Substitutions in a nanobody modelled against a molybdopterin synthase sulfur carrier subunit

Target, the sulfur carrier subunit from Rhodanobacteraceae: MIHVHLRYFASFAEATGRDAETLMIDHQDGAALFATLSARFQFRMPMARVRLAVNDHFVDWTHRLQDGDHVVFIPPVSGG

Starting nanobody (VHH): QVQLVESGGGVVQTGDSLMLSCTVSGHTSSIKVLGWFRQTPRKQREFVAAIASESDTTIYGNSVKGRFTVSRDNAKNMVYLRMNSLKPEDTAVYFCAVATSGFVSITDADFYDYWGQGTQVTVSS

Folding the sequences together gives this model.
């Protein structure tokens, strides 16, 4: 298992009821993590519209998460 | 099924150290995370610390980080919580708990499937 630190913004914070949390999870990529969280908290935004950031860098959804990673789901810029 | 029994609670003074133990039995191969929570009569259960069953990964609540240490001895099926520099606000019933899922929100008690009966720790000023 690995531990990851999530930060939630915008609709993700509303859906989860929190702005941050720590998860212990099996080894997986960002897509699998998003799918699990989306199913649990009923995210309204599909993965295709979201960017994955890990440790302050945008990465592909196939990025394998590492122990201690800081993970953020970045929604599209709606103001523009 | 998993059974958990805590021990080592008691009455101590501010600044003292205390070590809690949790004996784990039953279907221990299903365990993914071992954790400690605490509860006072007026508050919901508070996350204290957790350790992964198969690695050295440990997570601590902000109020105990630097003072408490969680560890395990898989050969003896034991989990430990060493509590240093105890304060009156550490007074609580301490529970060990285990999660068997491959997905655990560490600080959320609802993710832990099996719970001990708790042991009282009282820290006098």
């Amino acid at each position: 298992m690995i531990h990851v630190h999530l930060r939630y913004f915008a609709s993700f914070a509303e859906a989860t009821g929190r702005d941050a949390e720590t998860l212990m999870i099996d080894h997986q990529d960002g897509a699998a993590l998003f799918a699990t969280l989306s199913a649990r908290f009923q995210f309204r935004m599909p993965m295709a519209r979201v960017r994955l950031a890990v440790n302050d860098h945008f990465v592909d959804w196939t990025h394998r998460l590492q122990d201690g990673d800081h993970v953020v789901f970045i929604p599209p810029v709606s103001g523009g | 099924q998993v059974q958990l029994v805590e021990s080592g609670g008691g009455v101590v003074q501010t600044g003292d150290s205390l070590m809690l133990s949790c004996t784990v039995s039953g279907h221990t191969s299903s365990i993914k995370v071992l954790g400690w929570f605490r509860q006072t009569p007026r508050k919901q259960r508070e996350f204290v610390a957790a350790i992964a069953s198969e690695s050295d990964t440990t997570i601590y609540g902000n109020s105990v980080k630097g003072r408490f240490t969680v560890s395990r001895d898989n050969a003896k099926n034991m989990v430990y919580l060493r509590m240093n520099s105890l304060k009156p606000e550490d007074t609580a019933v301490y529970f060990c708990a285990v999660a068997t899922s491959g997905f655990v929100s560490i600080t959320d008690a609802d993710f832990y499937d099996y719970w001990g009966q708790g042991t009282q720790v009282t820290v006098s000023s």

Residues are numbered sequentially along each chain, not by an antibody scheme. The site centred on a target strand, Glu21 to Ile25, flanked by Met1 and His3 on one side and helical Thr36, Leu37 and Arg40 on the other. The nanobody's CDR3 lay along this strand, with Gly102, Val104 and Ile106 making backbone hydrogen bonds to target Asp26, Met24 and Thr22, respectively. CDR1 and CDR2 covered target Met1, His3 and Met24. All structures and binding outcomes described here were computed, and none was measured.

Candidate 1. Gly102Leu/Ser105Thr/Asp108Glu altered three CDR3 residues of the starting design. Gly102 had bonded to the backbone of target Asp26, Ser105 had hydrogen-bonded to target Glu21, and Asp108 had grazed target Arg18. Predicted binding was far weaker. No reliable pose emerged, so the responsible substitution could not be identified.

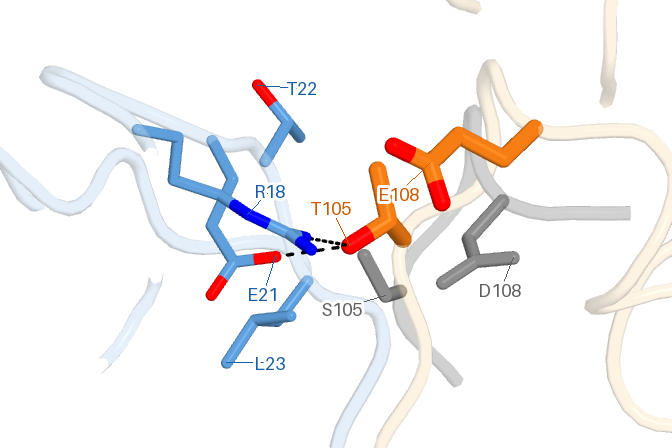
Ser105Thr and Asp108Glu near target Arg18 and Glu21, with old side chains in gray, new ones in orange and target residues in blue. Only one of the repeated predictions is pictured each time, with dashes for its possible hydrogen bonds; a bond that most other predictions lack is treated as absent in the text.

Candidate 2. Gly102Val/Phe103Asp/Ile106Leu also changed CDR3. Besides the backbone bonds of Gly102 and Ile106, this involved Phe103, which rested against target Leu23, Ile25, Thr36, Leu37 and Arg40. The candidate ranked far lower and could not be placed with confidence. A carboxylate in that largely hydrophobic patch was a plausible cause, though not separately tested.

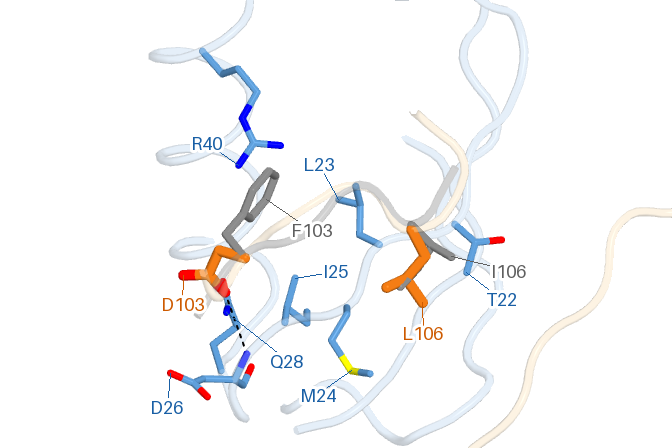
Phe103Asp and Ile106Leu beside target Thr22 to Asp26 and Arg40.

Candidate 3. Thr57Ser removed a methyl group from a CDR2 residue lying against target His3 and Met24. It was predicted to bind much worse than the starting design. Serine only brushed His3, suggesting that in this background it gained nothing to offset the lost packing.

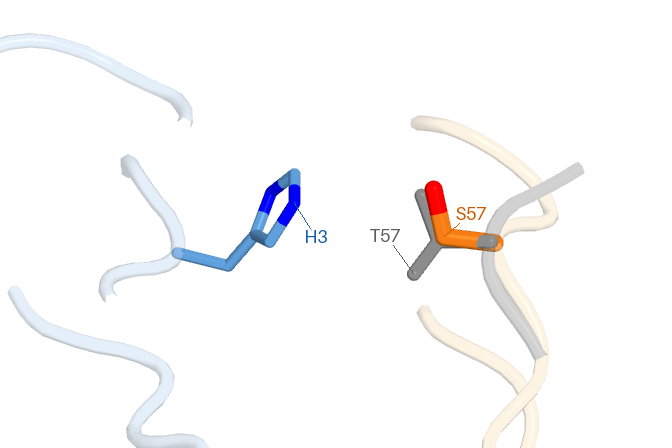
Thr57Ser near target His3, with the old binder laid onto the new pose.

Candidate 4. Glu54Asn/Ser105Arg replaced a CDR2 residue without stable target contact and the serine bonded to target Glu21. The pair ranked higher and became the current lead. Arg105 formed a salt bridge with Glu21, hydrogen-bonded to the backbone of target Thr16, and lay along target Arg18, Leu23 and Phe41. Asn54 just reached target Met1. Arginine's reach and charge probably outweighed its closeness to positively charged Arg18 and some lost packing by binder Ala52 and Ile106, although neither substitution was tested alone.

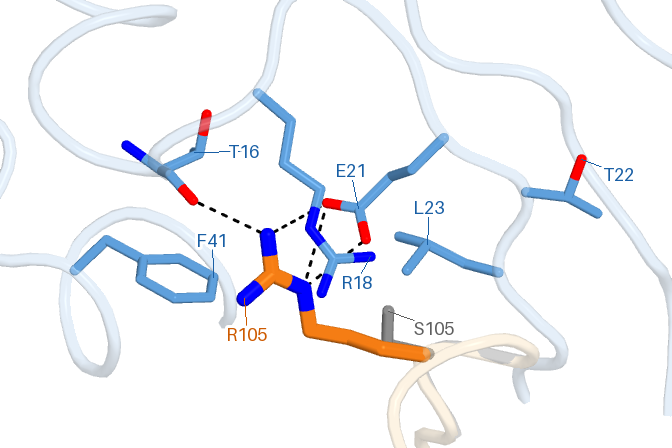
Ser105Arg among target Thr16, Arg18, Glu21, Leu23 and Phe41.

Candidate 5. In the current lead, Thr57 touched target His3 and hydrogen-bonded to target Asp67, Gly102 bonded to target Asp26, and Asp108 formed a salt bridge with target Arg18. Thr57Ile/Gly102Tyr/Asp108Phe was expected to reduce affinity sharply. Tyr102 kept the backbone bond, but Ile57 and Phe108 offered only nonpolar contact to Asp67 and Arg18, probably a poor exchange beside charged residues.

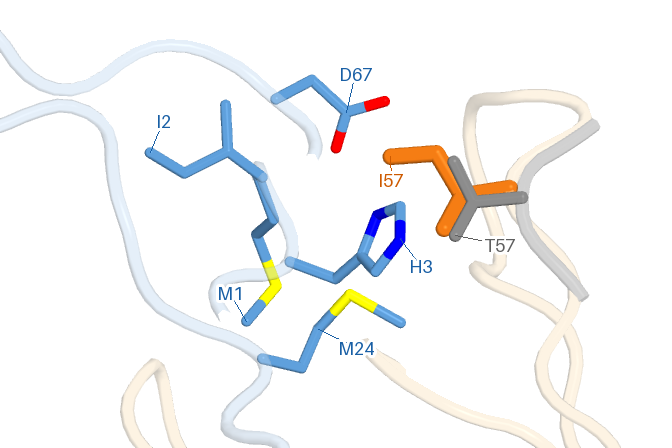
Thr57Ile near target His3, Met24 and Asp67.

Candidate 6. Ile59Leu/Arg105Gln changed a CDR2 residue resting on target His3 and Thr22, along with the arginine paired with target Glu21. Predicted binding weakened greatly. Leu59 retained only Thr22. Gln105 hydrogen-bonded to target Arg18 and Glu21 but no longer reached Thr16 or Phe41, and binder Asp108 lost its salt bridge. Neutral hydrogen bonds may have been an inadequate replacement for the charge pairs.

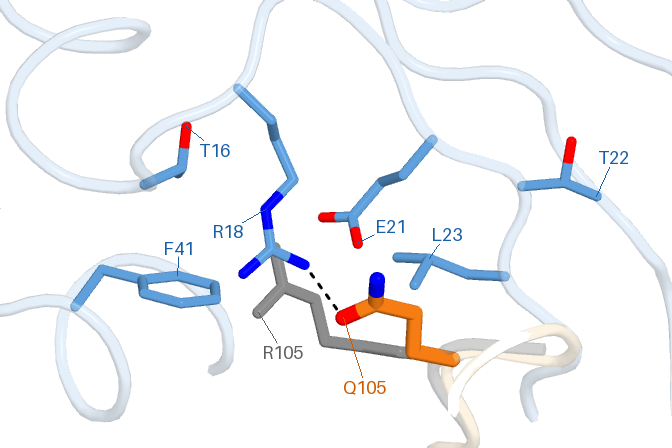
Arg105Gln near target Thr16, Arg18, Glu21 and Phe41.

Candidate 7. Gly102Glu/Arg105Gly put an acid at the position bonded to target Asp26 and removed the side chain spanning target Thr16, Glu21 and Phe41. This candidate ranked far worse, with no dependable pose. Either charge repulsion or the loss of arginine's contacts could have contributed.

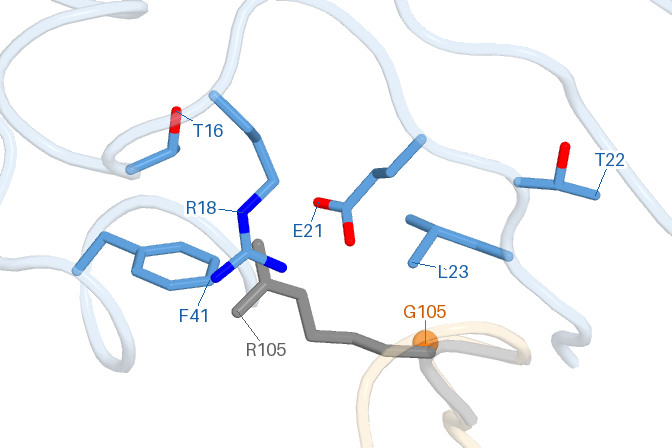
Arg105Gly beside target Thr16, Arg18, Glu21 and Phe41.

Candidate 8. Ser101Gln/Phe111Tyr involved two CDR3 residues, the first grazing target Met1 and the second leaning on target Arg40. The ranking was essentially unchanged, and the current lead was kept. Gln101 made only glancing contacts and Tyr111 still leaned on Arg40, so the added polar groups apparently found no useful partner.

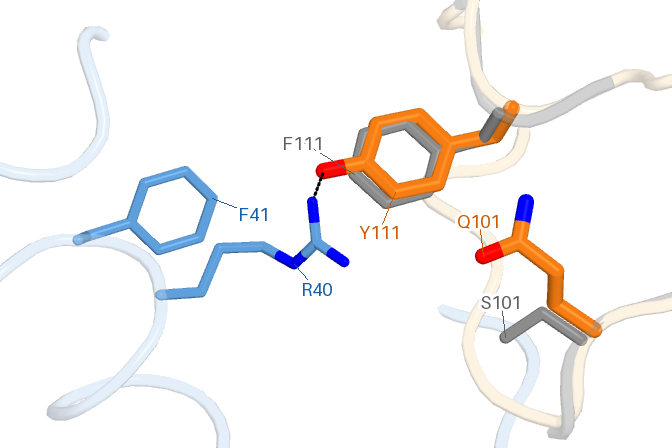
Phe111Tyr and Ser101Gln, with target Arg40 and Phe41.

Candidate 9. Asn54Val/Ile59Tyr/Gly102Glu replaced residues that had, respectively, brushed target Met1, covered target His3 and Thr22, and bonded to target Asp26. It was predicted to bind far worse. Val54 had no lasting contact and Tyr59 lost His3. Glu102 preserved the backbone bond but brought its negative charge close to Asp26, a likely additional penalty.

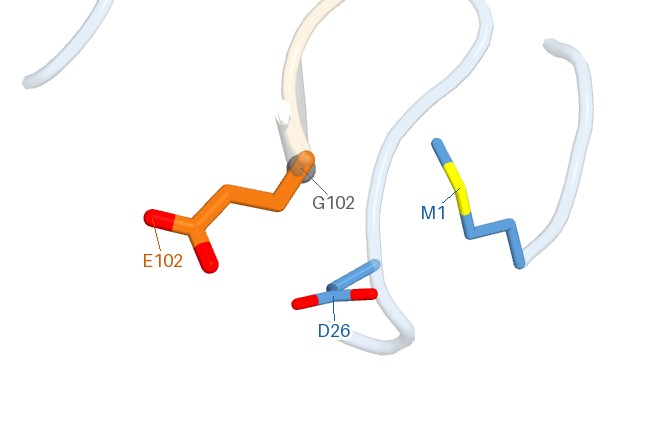
Gly102Glu near target Met1 and Asp26.

Candidate 10. Gly102Lys/Phe103Val/Arg105Phe altered the glycine at target Asp26, the ring against target Leu23 and Leu37, and the partner of target Glu21. A large reduction in affinity was expected. The model gave no trustworthy pose. Any attraction between lysine and Asp26 was presumably too little to offset a smaller residue at 103 and an uncharged one at 105.

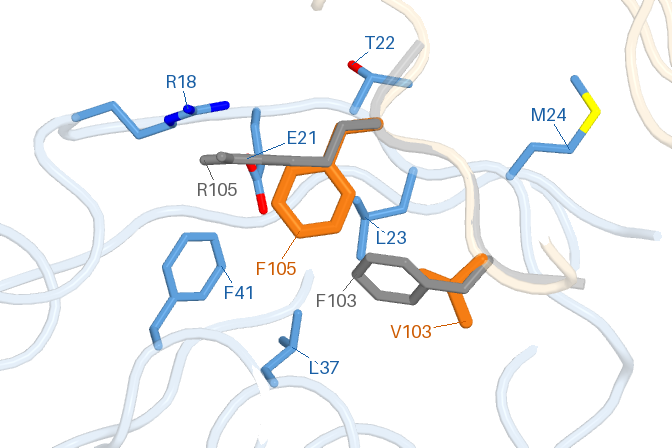
Arg105Phe and Phe103Val near target Glu21, Leu23, Leu37 and Phe41.

Candidate 11. Ala52Ile/Asn54His/Val104Pro changed two CDR2 residues in faint contact with target Met24 and Met1, and the valine bonded to the Met24 backbone. It ranked much lower, and its placement was uncertain. Proline lacks an amide hydrogen and may have broken the strand pairing, though the other substitutions could also have mattered.

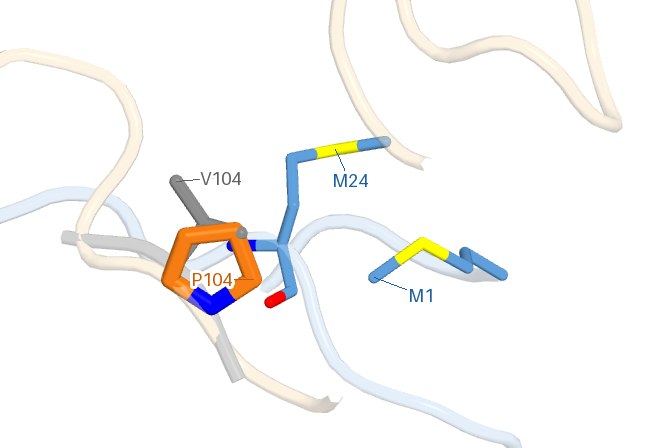
Val104Pro near target Met1 and Met24, with the variant laid onto the earlier design's pose.

Candidate 12. Thr57Ser was now made alongside Asn54 and Arg105, where threonine touched target His3 and hydrogen-bonded to target Asp67. Predicted binding was stronger, and this became the current lead. Ser57 hydrogen-bonded to the backbone and side chain of His3, kept the Asp67 bond and touched target Met24. Binder Asn54 and Ser55 gained bonds to the backbone of target Met1. The smaller residue may have let CDR2 settle closer, but the contrast with candidate 3 suggested that this depended on the earlier substitutions.

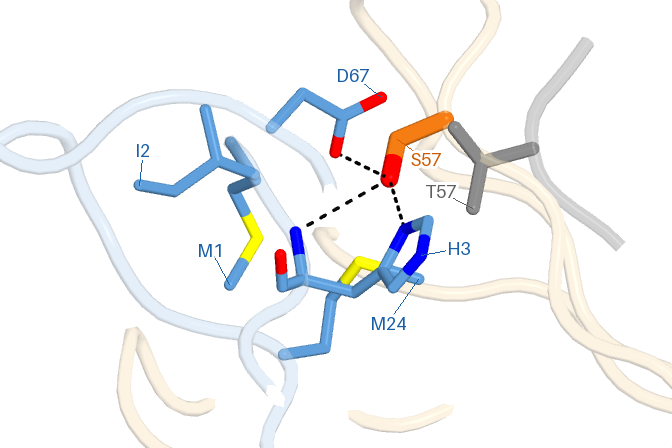
Thr57Ser among target Met1, Ile2, His3, Met24 and Asp67.

Candidate 13. Ile31Val shortened a CDR1 residue that had no persistent target contact. Predicted binding stayed about the same, and the substitution was not retained. Valine likewise stayed clear of the target, consistent with a position outside the interface.

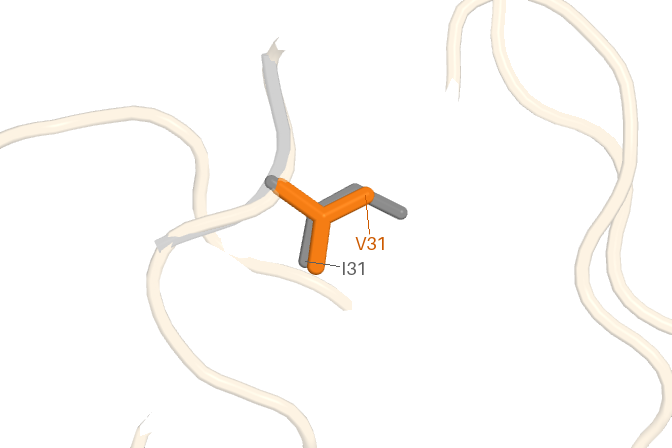
Ile31Val, with no target residue close enough to be drawn.

Candidate 14. Ile59Asn made the residue over target His3 and Thr22 polar. The candidate ranked far below the current lead. Asn59 kept only Thr22, and binder Val33 lost contact with target Met1. Since leucine and tyrosine had also failed to reach His3, isoleucine's branched shape may have mattered as well as its hydrophobicity.

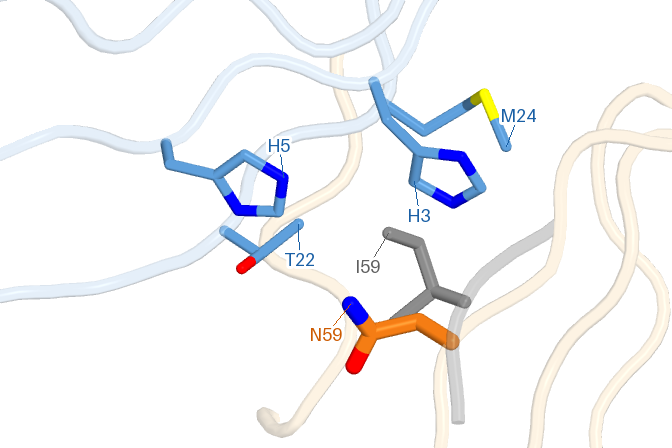
Ile59Asn near target His3, Thr22 and Met24.

Candidate 15. Val33Ile/Phe103Leu enlarged a CDR1 residue against target Met1 and Met24 and replaced the ring against target Leu23, Thr36, Leu37 and Arg40. Much weaker binding was predicted. Ile33 kept the same partners, while Leu103 gained target Ile25 but lost Arg40. Leucine may have filled the patch less well, or Ile33 may have crowded the methionines; the contacts did not settle this.

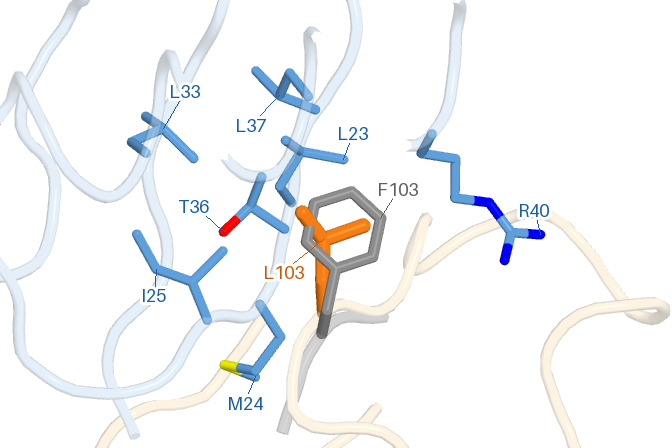
Phe103Leu among target Leu23, Ile25, Thr36, Leu37 and Arg40.

Candidate 16. Ile106Leu changed a residue that bonded to the backbone of target Thr22 and lay against Thr22 and Met24. It ranked level with the current lead and was not carried forward. Leu106 preserved these contacts and added target Leu23, while binder Ile59 lost target His3. The changes may have cancelled, and losing His3 was evidently not always costly.

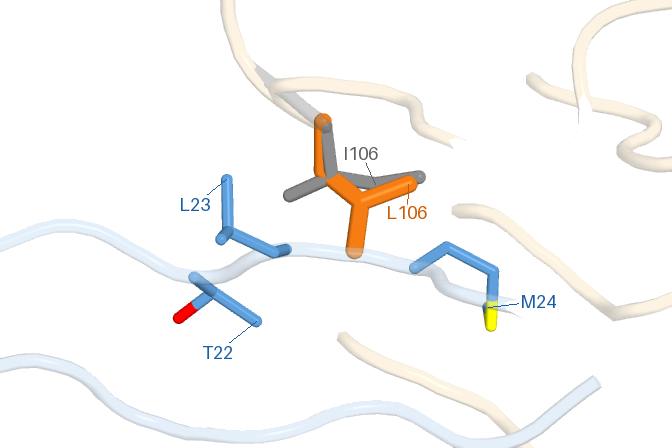
Ile106Leu beside target Thr22, Leu23 and Met24.

Candidate 17. Ile106Val/Phe111Asp/Tyr112Trp replaced the same isoleucine, a phenylalanine by now only grazing target Arg40, and a CDR3 tyrosine without stable target contact. The combination was expected to enhance affinity and became the current lead. Asp111 formed a salt bridge with Arg40, and binder Asp108 switched from target Arg18 to Arg40. Val106 still touched target Thr22 but lost the backbone bond and Met24, while Trp112 stayed off the target. Charge pairing at Arg40 was the likeliest benefit, though it was not isolated.

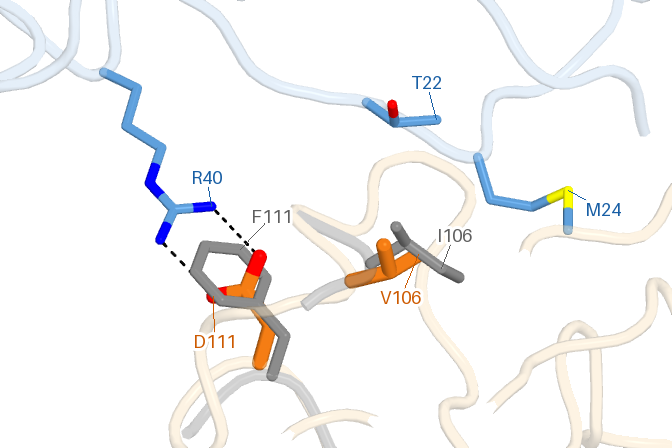
Ile106Val and Phe111Asp near target Thr22, Met24 and Arg40.

Candidate 17 was the best design overall. Carrying Glu54Asn/Thr57Ser/Ser105Arg/Ile106Val/Phe111Asp/Tyr112Trp, it ranked far higher than the starting design and had a confidently predicted interface.

Final nanobody: QVQLVESGGGVVQTGDSLMLSCTVSGHTSSIKVLGWFRQTPRKQREFVAAIASNSDSTIYGNSVKGRFTVSRDNAKNMVYLRMNSLKPEDTAVYFCAVATSGFVRVTDADDWDYWGQGTQVTVSS

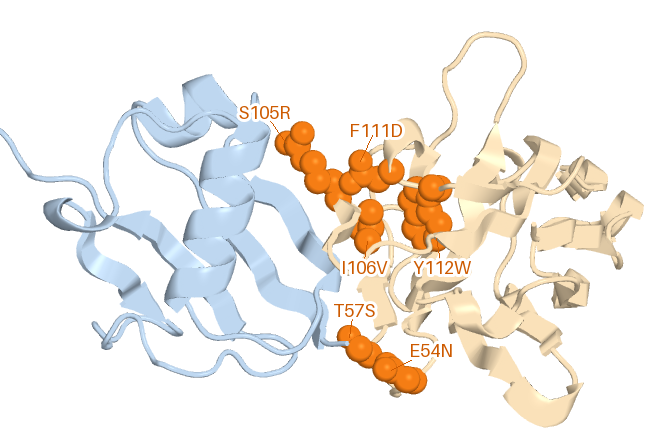
The final complex, with the target pale blue, the binder pale orange and side chains differing from the start as orange spheres.

The predictions favored a CDR3 paired with the target strand through the backbones of Gly102 and Val104, with an aromatic Phe103 against the target's Leu23, Ile25 and Leu37 patch. They also favored complementary charges: a long, basic Arg105 for target Glu21, and acidic residues at 108 and 111 for target Arg40. In CDR2, they favored Ile59 over target His3 and Thr22, and small polar residues at 54, 55 and 57 bonding to target Met1, His3 and Asp67, with Ser57 helping only once Asn54 and Arg105 were present. Conservative changes at binder positions 31 and 106 were tolerated. The predictions disfavored asparagine at 59, proline at 104, and every tested replacement of Gly102, Phe103 or Arg105, although all but the first were seen only in combination with other substitutions.